User: What surface does this minibinder cover on its target, phosphoesterase HXTX from Haloferacales?

Target: MRNTTLFFRSPESVSVYSLNVPVPGGVRRLASELHPRLTAFDTVRDRHTLVAKRLGDDSLDRHRERLRLPLRDVSPFEARVTEIDFFERPTKGSAPVVYLVVESPGLFALHDRLCEEFGSIDGLEGDDYVPHVTLARGGTLEDAEALAALDIDPVTWTVSTLDLWNGKFRESAATLRLR

Starting binder: MSEEELRRILEYFIRALSNASKMSRSEMIKLFDDIEEFMRAYGDERLLKSAEEMRREFERLMAEGERKKAVRVLRRALRKFQRVLVRLRDRLRR

Predicted complex (target, then binder):
């Protein structure tokens, strides 16, 4: 793993920034309620993210500039968490990945606009994009199927801001308001 | 196809996704029929083949008595198809 010092230029093959949808308190509470059922997995997330688009390696200022046009006419839109599902074979990391399914026509539309500007990552984006909030990963398929069989109370919210997220420092570098 | 017609189709499939666990087998098969008809009409052969594969997996799971797993396959298909409809709608609005 490479350090993030000021004197080291990031490997160009690793995305430093993403554009994220803030995860609302209702979704975080839902994840917290599920936690006892997640302890069988190797890794359980305690900080939840919802990625709208990975932006690649560039400066913060360049990303902000490139985002101006794609976001100009994007209005607030609805998102919902409705069920649990899992990825059997994620592109990276341990398997399976148990997640909350996000349904949002607005998020799909946003993602497609951003792919026009930033390109798309094969297997993760474009036609392959699955909006989700990861709960846990690494374990048995049987445990993942048991979670996916649970009924959950849907959580709906309005997306009115986006976070320009620095994945290396795991923090929001900027908040962008939708009109 | 008109934007109004596409909106109605999108709303239909969003409602189907919400109700999938309560549907009969025949209702779920009809959804696959509708998906395939749409993909055939709009010429995306790759997506049509994907839908046909998911339908076969759905039918296999139903025959094995694995209804919950079969409904999950239907939900995944509906979400994939919904994405296609959103893209088409966005193109029509341009």
């Amino acid at each position: 793993m490479r350090n993030t010092t000021l004197f080291f230029r990031s490997p160009e093959s690793v995305s430093v920034y993403s554009l994220n949808v803030p995860v609302p308190g209702g979704v975080r509470r839902l994840a917290s309620e599920l936690h006892p059922r997640l302890t069988a997995f190797d890794t359980v997330r305690d900080r939840h993210t919802l990625v709208a688009k990975r932006l690649g390696d560039d400066s913060l200022d360049r990303h902000r500039e490139r985002l101006r046009l794609p976001l100009r006419d994007v209005s607030p839109f609805e998102a919902r968490v409705t069920e649990i599902d899992f990825f059997e074979r994620p592109t990276k990391g341990s398997a399976p990945v148990v997640y909350l399914v996000v349904e949002s026509p607005g998020l799909f539309a946003l993602h497609d606009r951003l792919c026009e500007e930033f390109g798309s990552i094969d297997g993760l984006e474009g036609d392959d994009y699955v909006p989700h909030v990861t709960l846990a990963r690494g374990g048995t398929l049987e445990d993942a199927e048991a979670l996916a069989a649970l009924d959950i109370d849907p959580v709906t919210w309005t997306v009115s801001t986006l976070d320009l997220w620095n994945g290396k420092f795991r923090e929001s570098a900027a908040t962008l308001r939708l009109r | 196809m008109s934007e109004e017609e596409l909106r109605r189709i999108l709303e239909y499939f969003i409602r189907a996704l919400s109700n999938a666990s309560k549907m009969s087998r025949s209702e779920m098969i009809k959804l696959f029929d509708d998906i395939e008809e749409f993909m055939r009409a709009y010429g995306d052969e790759r997506l049509l083949k994907s839908a046909e594969e998911m339908r076969r997996e759905f039918e296999r799971l139903m025959a094995e008595g694995e209804r919950k797993k079969a409904v999950r396959v239907l939900r995944r298909a509906l979400r994939k198809f919904q994405r296609v409809l959103v893209r088409l709608r966005d193109r029509l609005r341009r």

Advisor: It covers an acidic stretch of strands, helices and loops, mainly with its arginine-rich fourth helix. All structures and binding effects here are computed and await experimental testing.

User: True or false: binder substitutions Arg72→His and Arg83→Tyr together barely change predicted binding.

Advisor: False; it deteriorates. In helix 4, His72 touches target Ala148 instead of Asp85 and Phe86, while Tyr83 trades a salt bridge to target Asp112 for a hydrogen bond. Either could be responsible. The starting design remains the current lead.

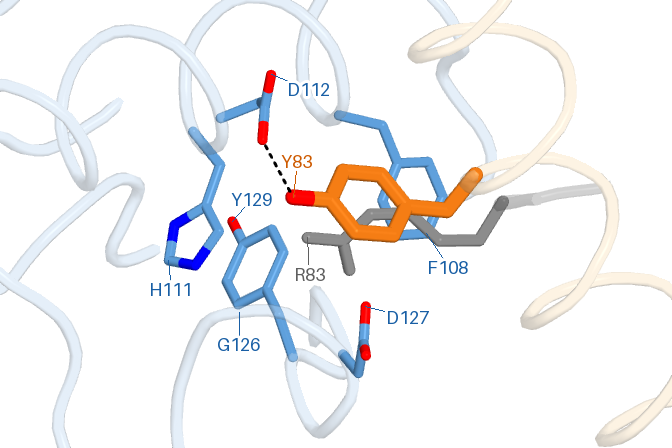
Arg83→Tyr near target Phe108 and Asp112, with old side chains gray, new ones orange and target residues blue. Only one of the repeated predictions is pictured each time, with dashes for its possible hydrogen bonds; the text follows the consensus of the predictions, so the two can differ.

User: Would the Arg76→Leu, Arg83→Leu mutant bind less well?

Advisor: Yes, far less well in the prediction, with no reliable placement. Leucines cannot reproduce these arginines' salt bridges to target Asp85 and Asp112.

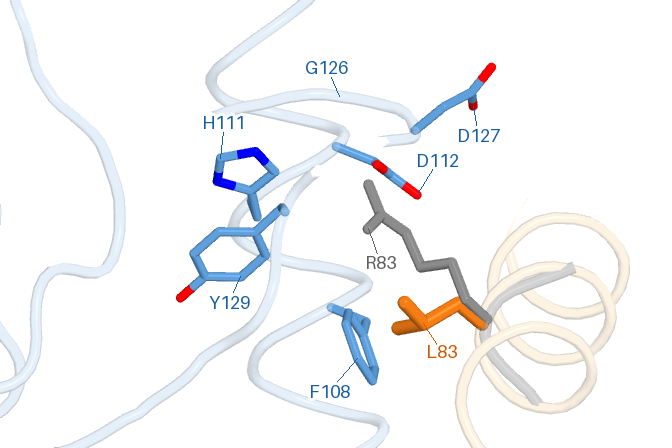
Arg83→Leu overlaid on the earlier pose, near target Phe108 and Asp112.

User: Say whether Leu17→Arg with Arg76→Leu raises binding.

Advisor: It doesn't; predicted binding plummets and the pose is uncertain. Leu17, in helix 1, normally rests against target Glu103. Losing Arg76 again is a plausible cause, though not isolated here.

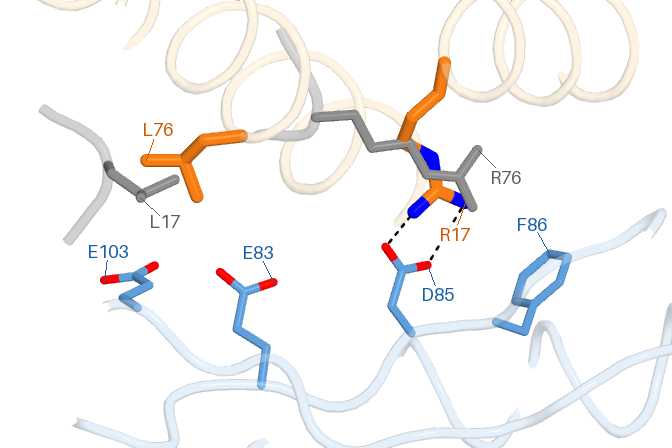
Arg76→Leu and Leu17→Arg with target Asp85, Phe86 and Glu103.

User: How does Arg7→Glu affect the thermodynamic favourability of binding?

Advisor: It is predicted to go up, making this mutant the current lead. Neither side chain at this helix 1 position holds a target contact, so the interface offers no explanation.

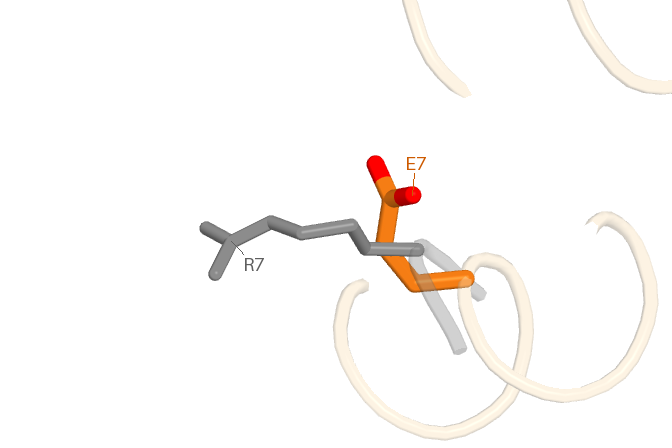
Arg7→Glu, with no target residue close enough to draw.

User: Is Arg75→Ile a gain or a loss?

Advisor: Seemingly a large loss, as the modelled complex becomes unreliable. Arg75, in helix 4, pairs with target strand residue Glu83, whose carboxylate isoleucine cannot engage.

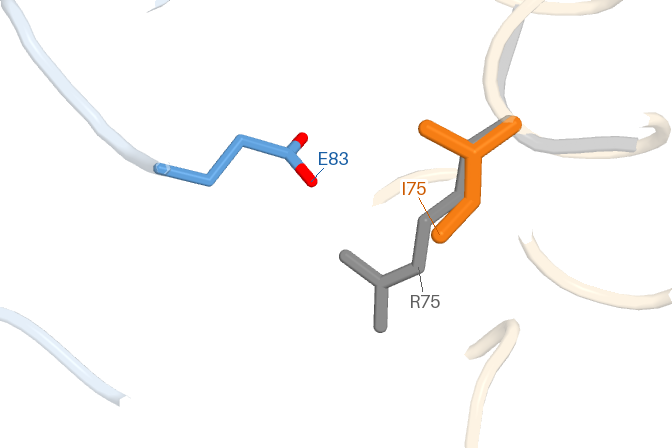
Arg75→Ile overlaid on the earlier pose, beside target Glu83.

User: Tighter or looser after Arg79→Lys and Gln82→Trp?

Advisor: Much looser, by prediction, without a trustworthy pose. Arg79 bridges target Glu83 and Asp85 and lies against Val101; binder Gln82 has no stable contact. Lysine may span the acids poorly, or tryptophan may crowd the interface.

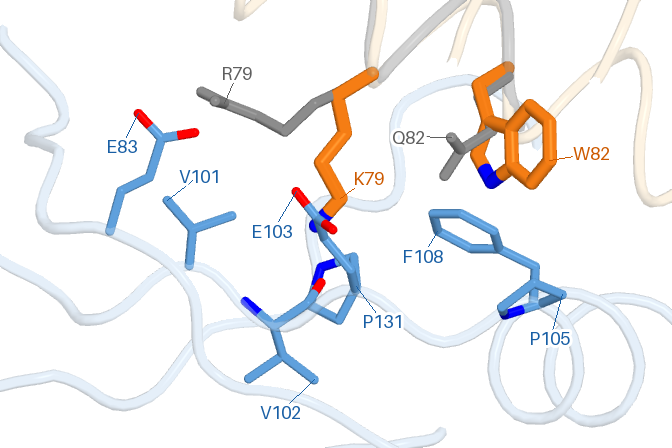
Arg79→Lys and Gln82→Trp overlaid on the earlier pose, near target Glu83, Val101 and Phe108.

User: True or false: Ser18→Asp with Asp90→Asn changes binding very little.

Advisor: False; predicted binding improves greatly, and this becomes the current lead. Previously unengaged, position 18 in helix 1 now forms a salt bridge with target Arg80, despite nearby Glu103. In helix 4, Asp90 only grazes target Ala109, whereas Asn90 hydrogen-bonds to its backbone and to Asp112. Both suit the local charges, but their contributions cannot be separated.

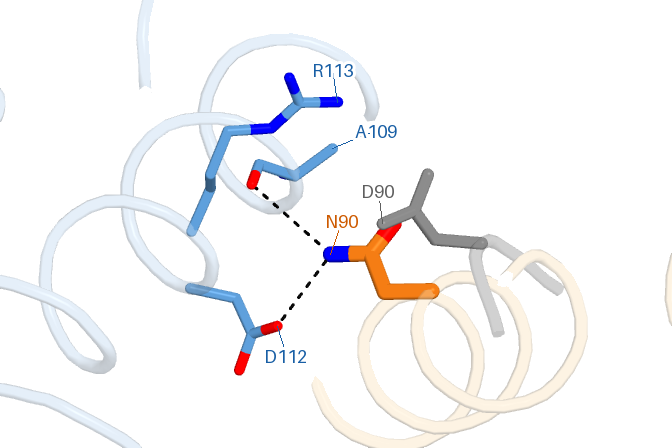
Asp90→Asn beside target Ala109, Asp112 and Arg113.

User: Would Arg87→Lys bind less well than the current lead?

Advisor: Yes, far less well, the model suggests. Lysine keeps the salt bridge to target Asp127 but loses the packing against Asp112, and binder Leu47, Lys68 and Arg79 also lose contacts. Charge alone seems insufficient at this helix 4 position.

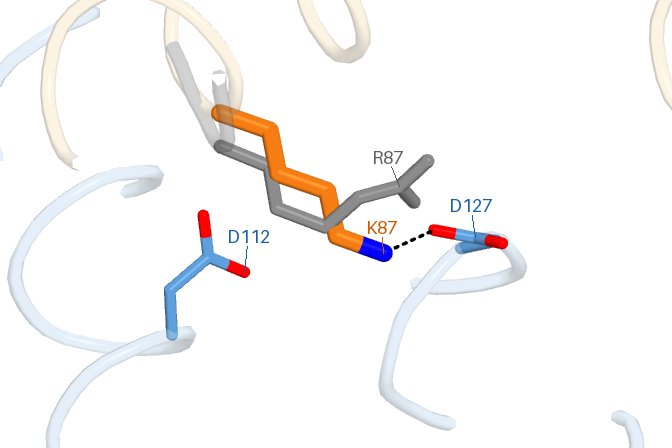
Arg87→Lys with target Asp112 and Asp127.

User: Say whether Arg72→Phe raises binding.

Advisor: It doesn't; the prediction falls steeply, with no dependable docking. Arg72 now packs against target Ala148 and forms a salt bridge with Asp85, which an uncharged ring cannot supply.

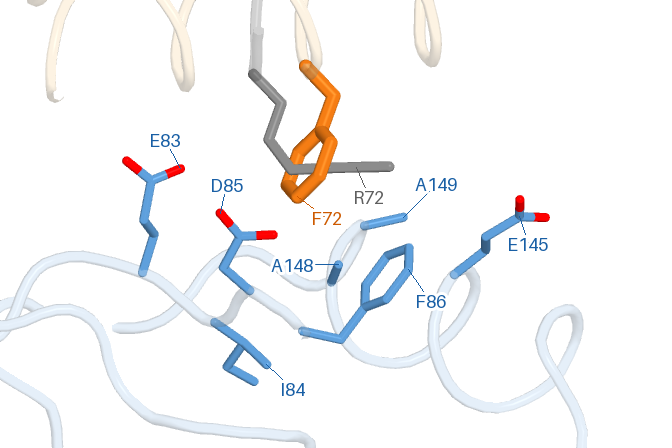
Arg72→Phe near target Asp85, Glu145 and Ala148.

User: What happens to favourability with Leu17→Ala?

Advisor: Computed favourability goes down. Alanine no longer reaches target Glu103, and binder Lys68 and Arg83 lose hydrogen bonds to the target's backbone. Leucine's bulk may help seat the binder.

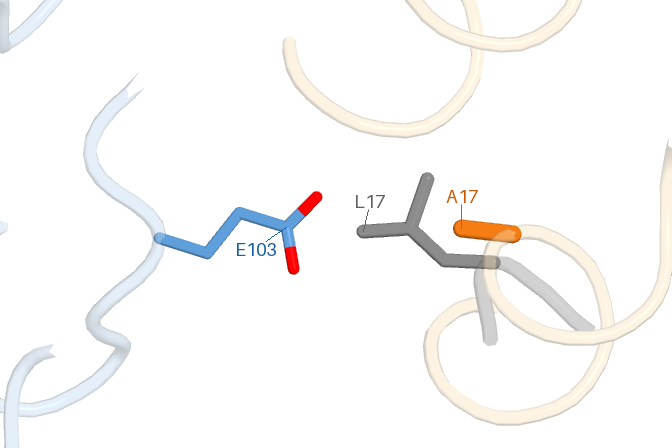
Leu17→Ala beside target Glu103.

User: Is Arg83→Tyr alone a gain or a loss?

Advisor: A predicted gain, and now the current lead. Arginine's backbone hydrogen bonds to target Gly126, Asp127 and Tyr129 give way to a ring nestled against Phe108, His111, Asp112, Gly126 and Asp127. Binder Lys80 gains a hydrogen bond to Asp127's backbone. This casts suspicion on His72 in the earlier pairing, although the background has also changed.

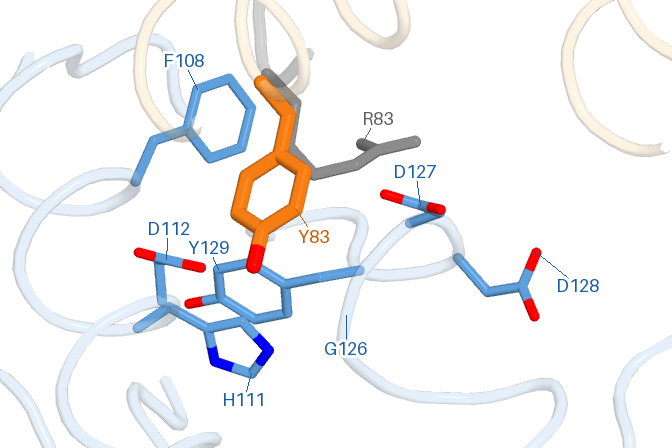
Arg83→Tyr among target Phe108, His111, Asp112, Gly126 and Asp127.

User: Tighter or looser after Arg75→His and Lys80→Arg?

Advisor: Neither, really, in the prediction, so neither is kept. His75 replaces the salt bridge to target Glu83 with a hydrogen bond and packing. Binder Arg80 preserves lysine's bonds to target Asp127 and Asp128. Retaining polar partners probably explains the tolerance.

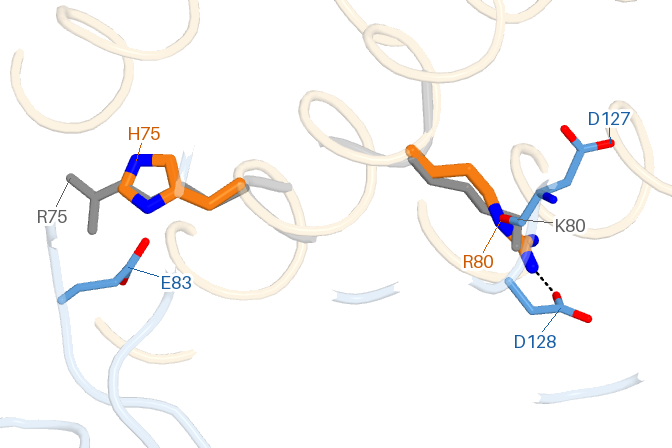
Lys80→Arg and Arg75→His with target Glu83, Asp127 and Asp128.

User: True or false: Arg91→His changes binding very little.

Advisor: True, as modelled. Salt bridges to target Asp112 and Glu116 disappear, as does binder Arg94's to Glu116, so these pairings near the binder's end seem dispensable. The current lead stands.

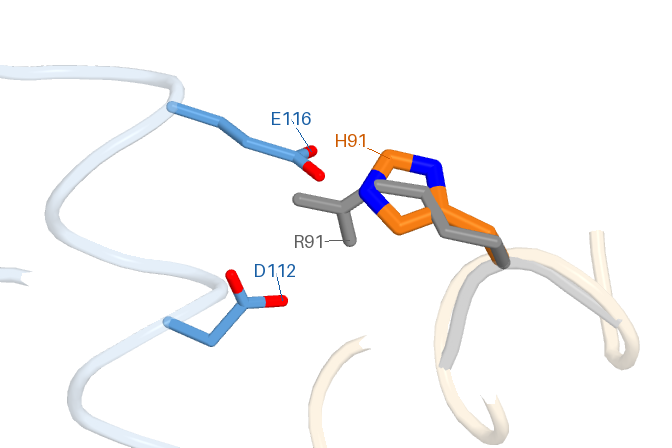
Arg91→His near target Asp112 and Glu116.

User: Would Lys69→Arg bind less well?

Advisor: No, about as well, by prediction. This helix 4 residue keeps its packing against target Glu145 and adds a salt bridge, perhaps too exposed to matter. Lysine stays.

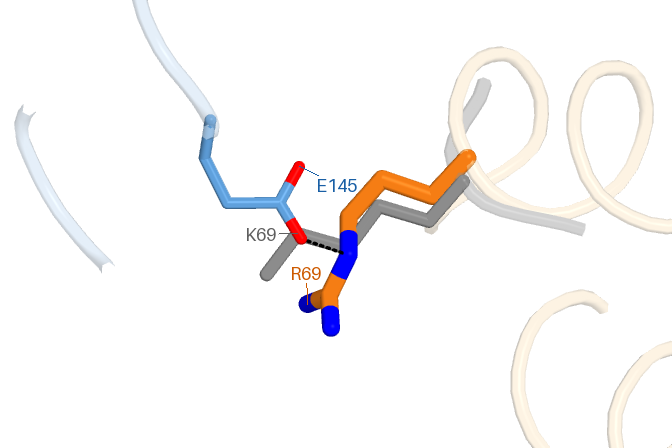
Lys69→Arg beside target Glu145.

User: Say whether Gln82→Val raises binding.

Advisor: It doesn't; predicted binding is flat. Both side chains lean on target Phe108, suggesting the amide is unnecessary. Small contact gains elsewhere bring no benefit, and glutamine stays.

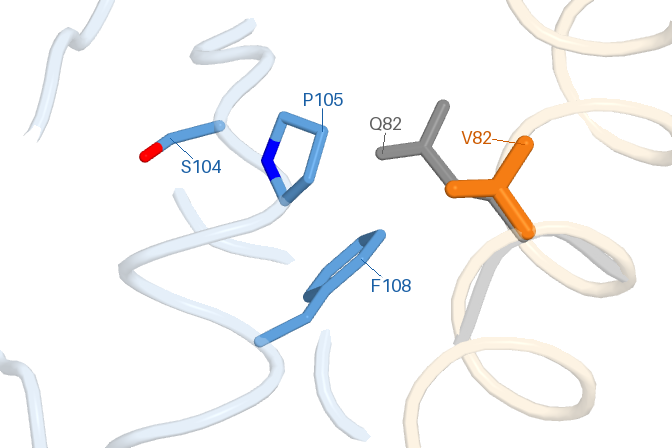
Gln82→Val near target Pro105 and Phe108.

User: How does Arg76→Phe affect favourability?

Advisor: It drops sharply in the model. The ring finds target Val130 but gives up the salt bridge to Asp85, while binder Lys69 and Arg72 lose hold of target Glu145. As the leucine mutants hint, nonpolar packing seems a poor replacement here.

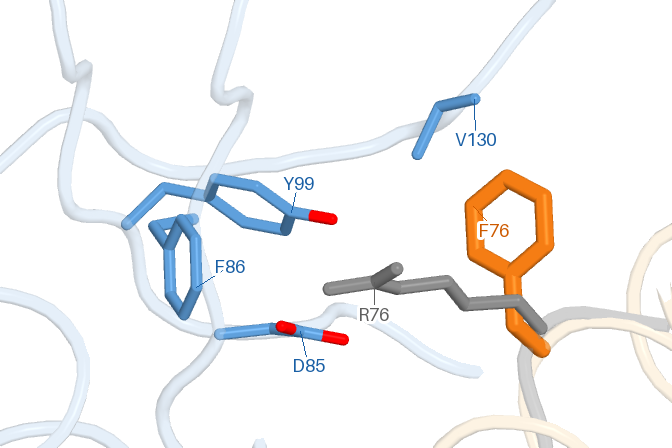
Arg76→Phe near target Asp85, Phe86 and Val130.

User: Gain or loss for Arg72→Asn with Arg75→Glu?

Advisor: A heavy predicted loss, and the binder docks differently. Salt bridges to target Asp85, Glu145 and Glu83 vanish, and neither replacement finds a lasting partner. Glutamate may also be repelled by these acids.

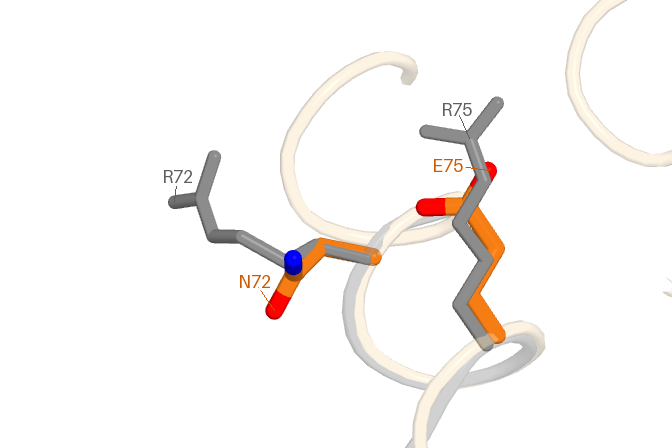
Arg72→Asn and Arg75→Glu, with the old binder overlaid on the new pose and no target residue close enough to draw.

User: Tighter or looser after Arg94→Ala?

Advisor: Neither, computationally, so arginine stays. The binder's terminal residue loses its salt bridge to target Glu116, again suggesting that this edge contributes little.

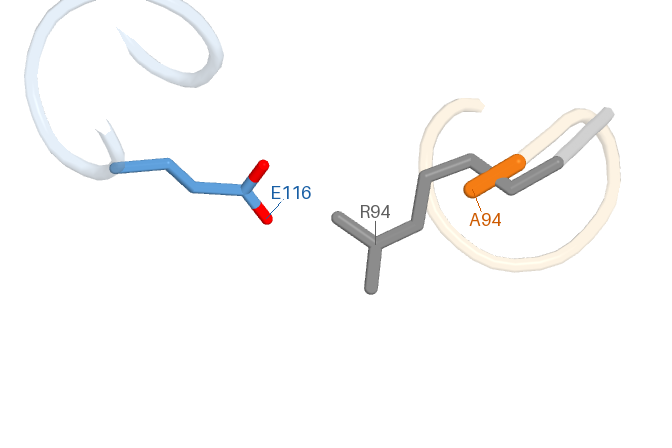
Arg94→Ala near target Glu116.

User: Which design is best overall, and what does this target want?

Advisor: The best carries Arg7→Glu, Ser18→Asp, Arg83→Tyr and Asp90→Asn. It is predicted to bind far better than the start, with a confidently modelled interface.

Final binder: MSEEELERILEYFIRALDNASKMSRSEMIKLFDDIEEFMRAYGDERLLKSAEEMRREFERLMAEGERKKAVRVLRRALRKFQYVLVRLRNRLRR

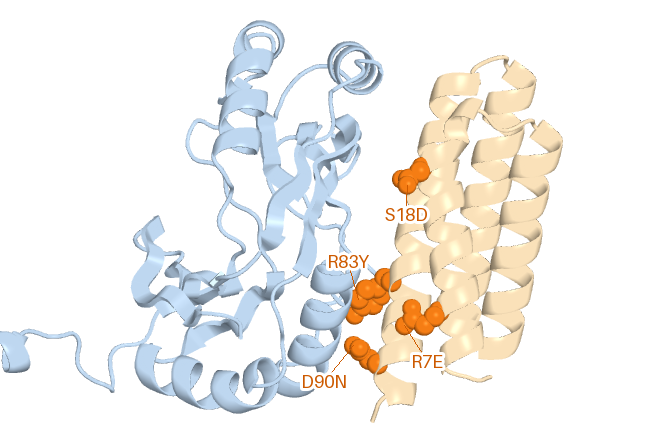
The final complex, with the target pale blue, the binder pale orange and substituted side chains as orange spheres.

The predictions favor a positively charged helix laid across the target's acids. Binder arginines 72, 75, 76 and 79 engage target Glu83 and Asp85, although Arg79 is never tested alone, and position 75 tolerates histidine alongside Lys80→Arg. Binder Arg87 spans target Asp112 and Asp127.

They also favor tyrosine at binder position 83, against target Phe108 and His111, and leucine over alanine at 17. Binder Asp18, facing target Arg80, and Asn90, beside target Asp112, are supported as a pair; the benefit of binder Glu7 remains unexplained. Binder positions 69, 82, 91 and 94 appear more forgiving.

The changes to avoid, on these predictions, are nonpolar side chains at 72, 75 or 76, removing the positive charges at 72 and 75 together, and even the conservative swap to lysine at 87.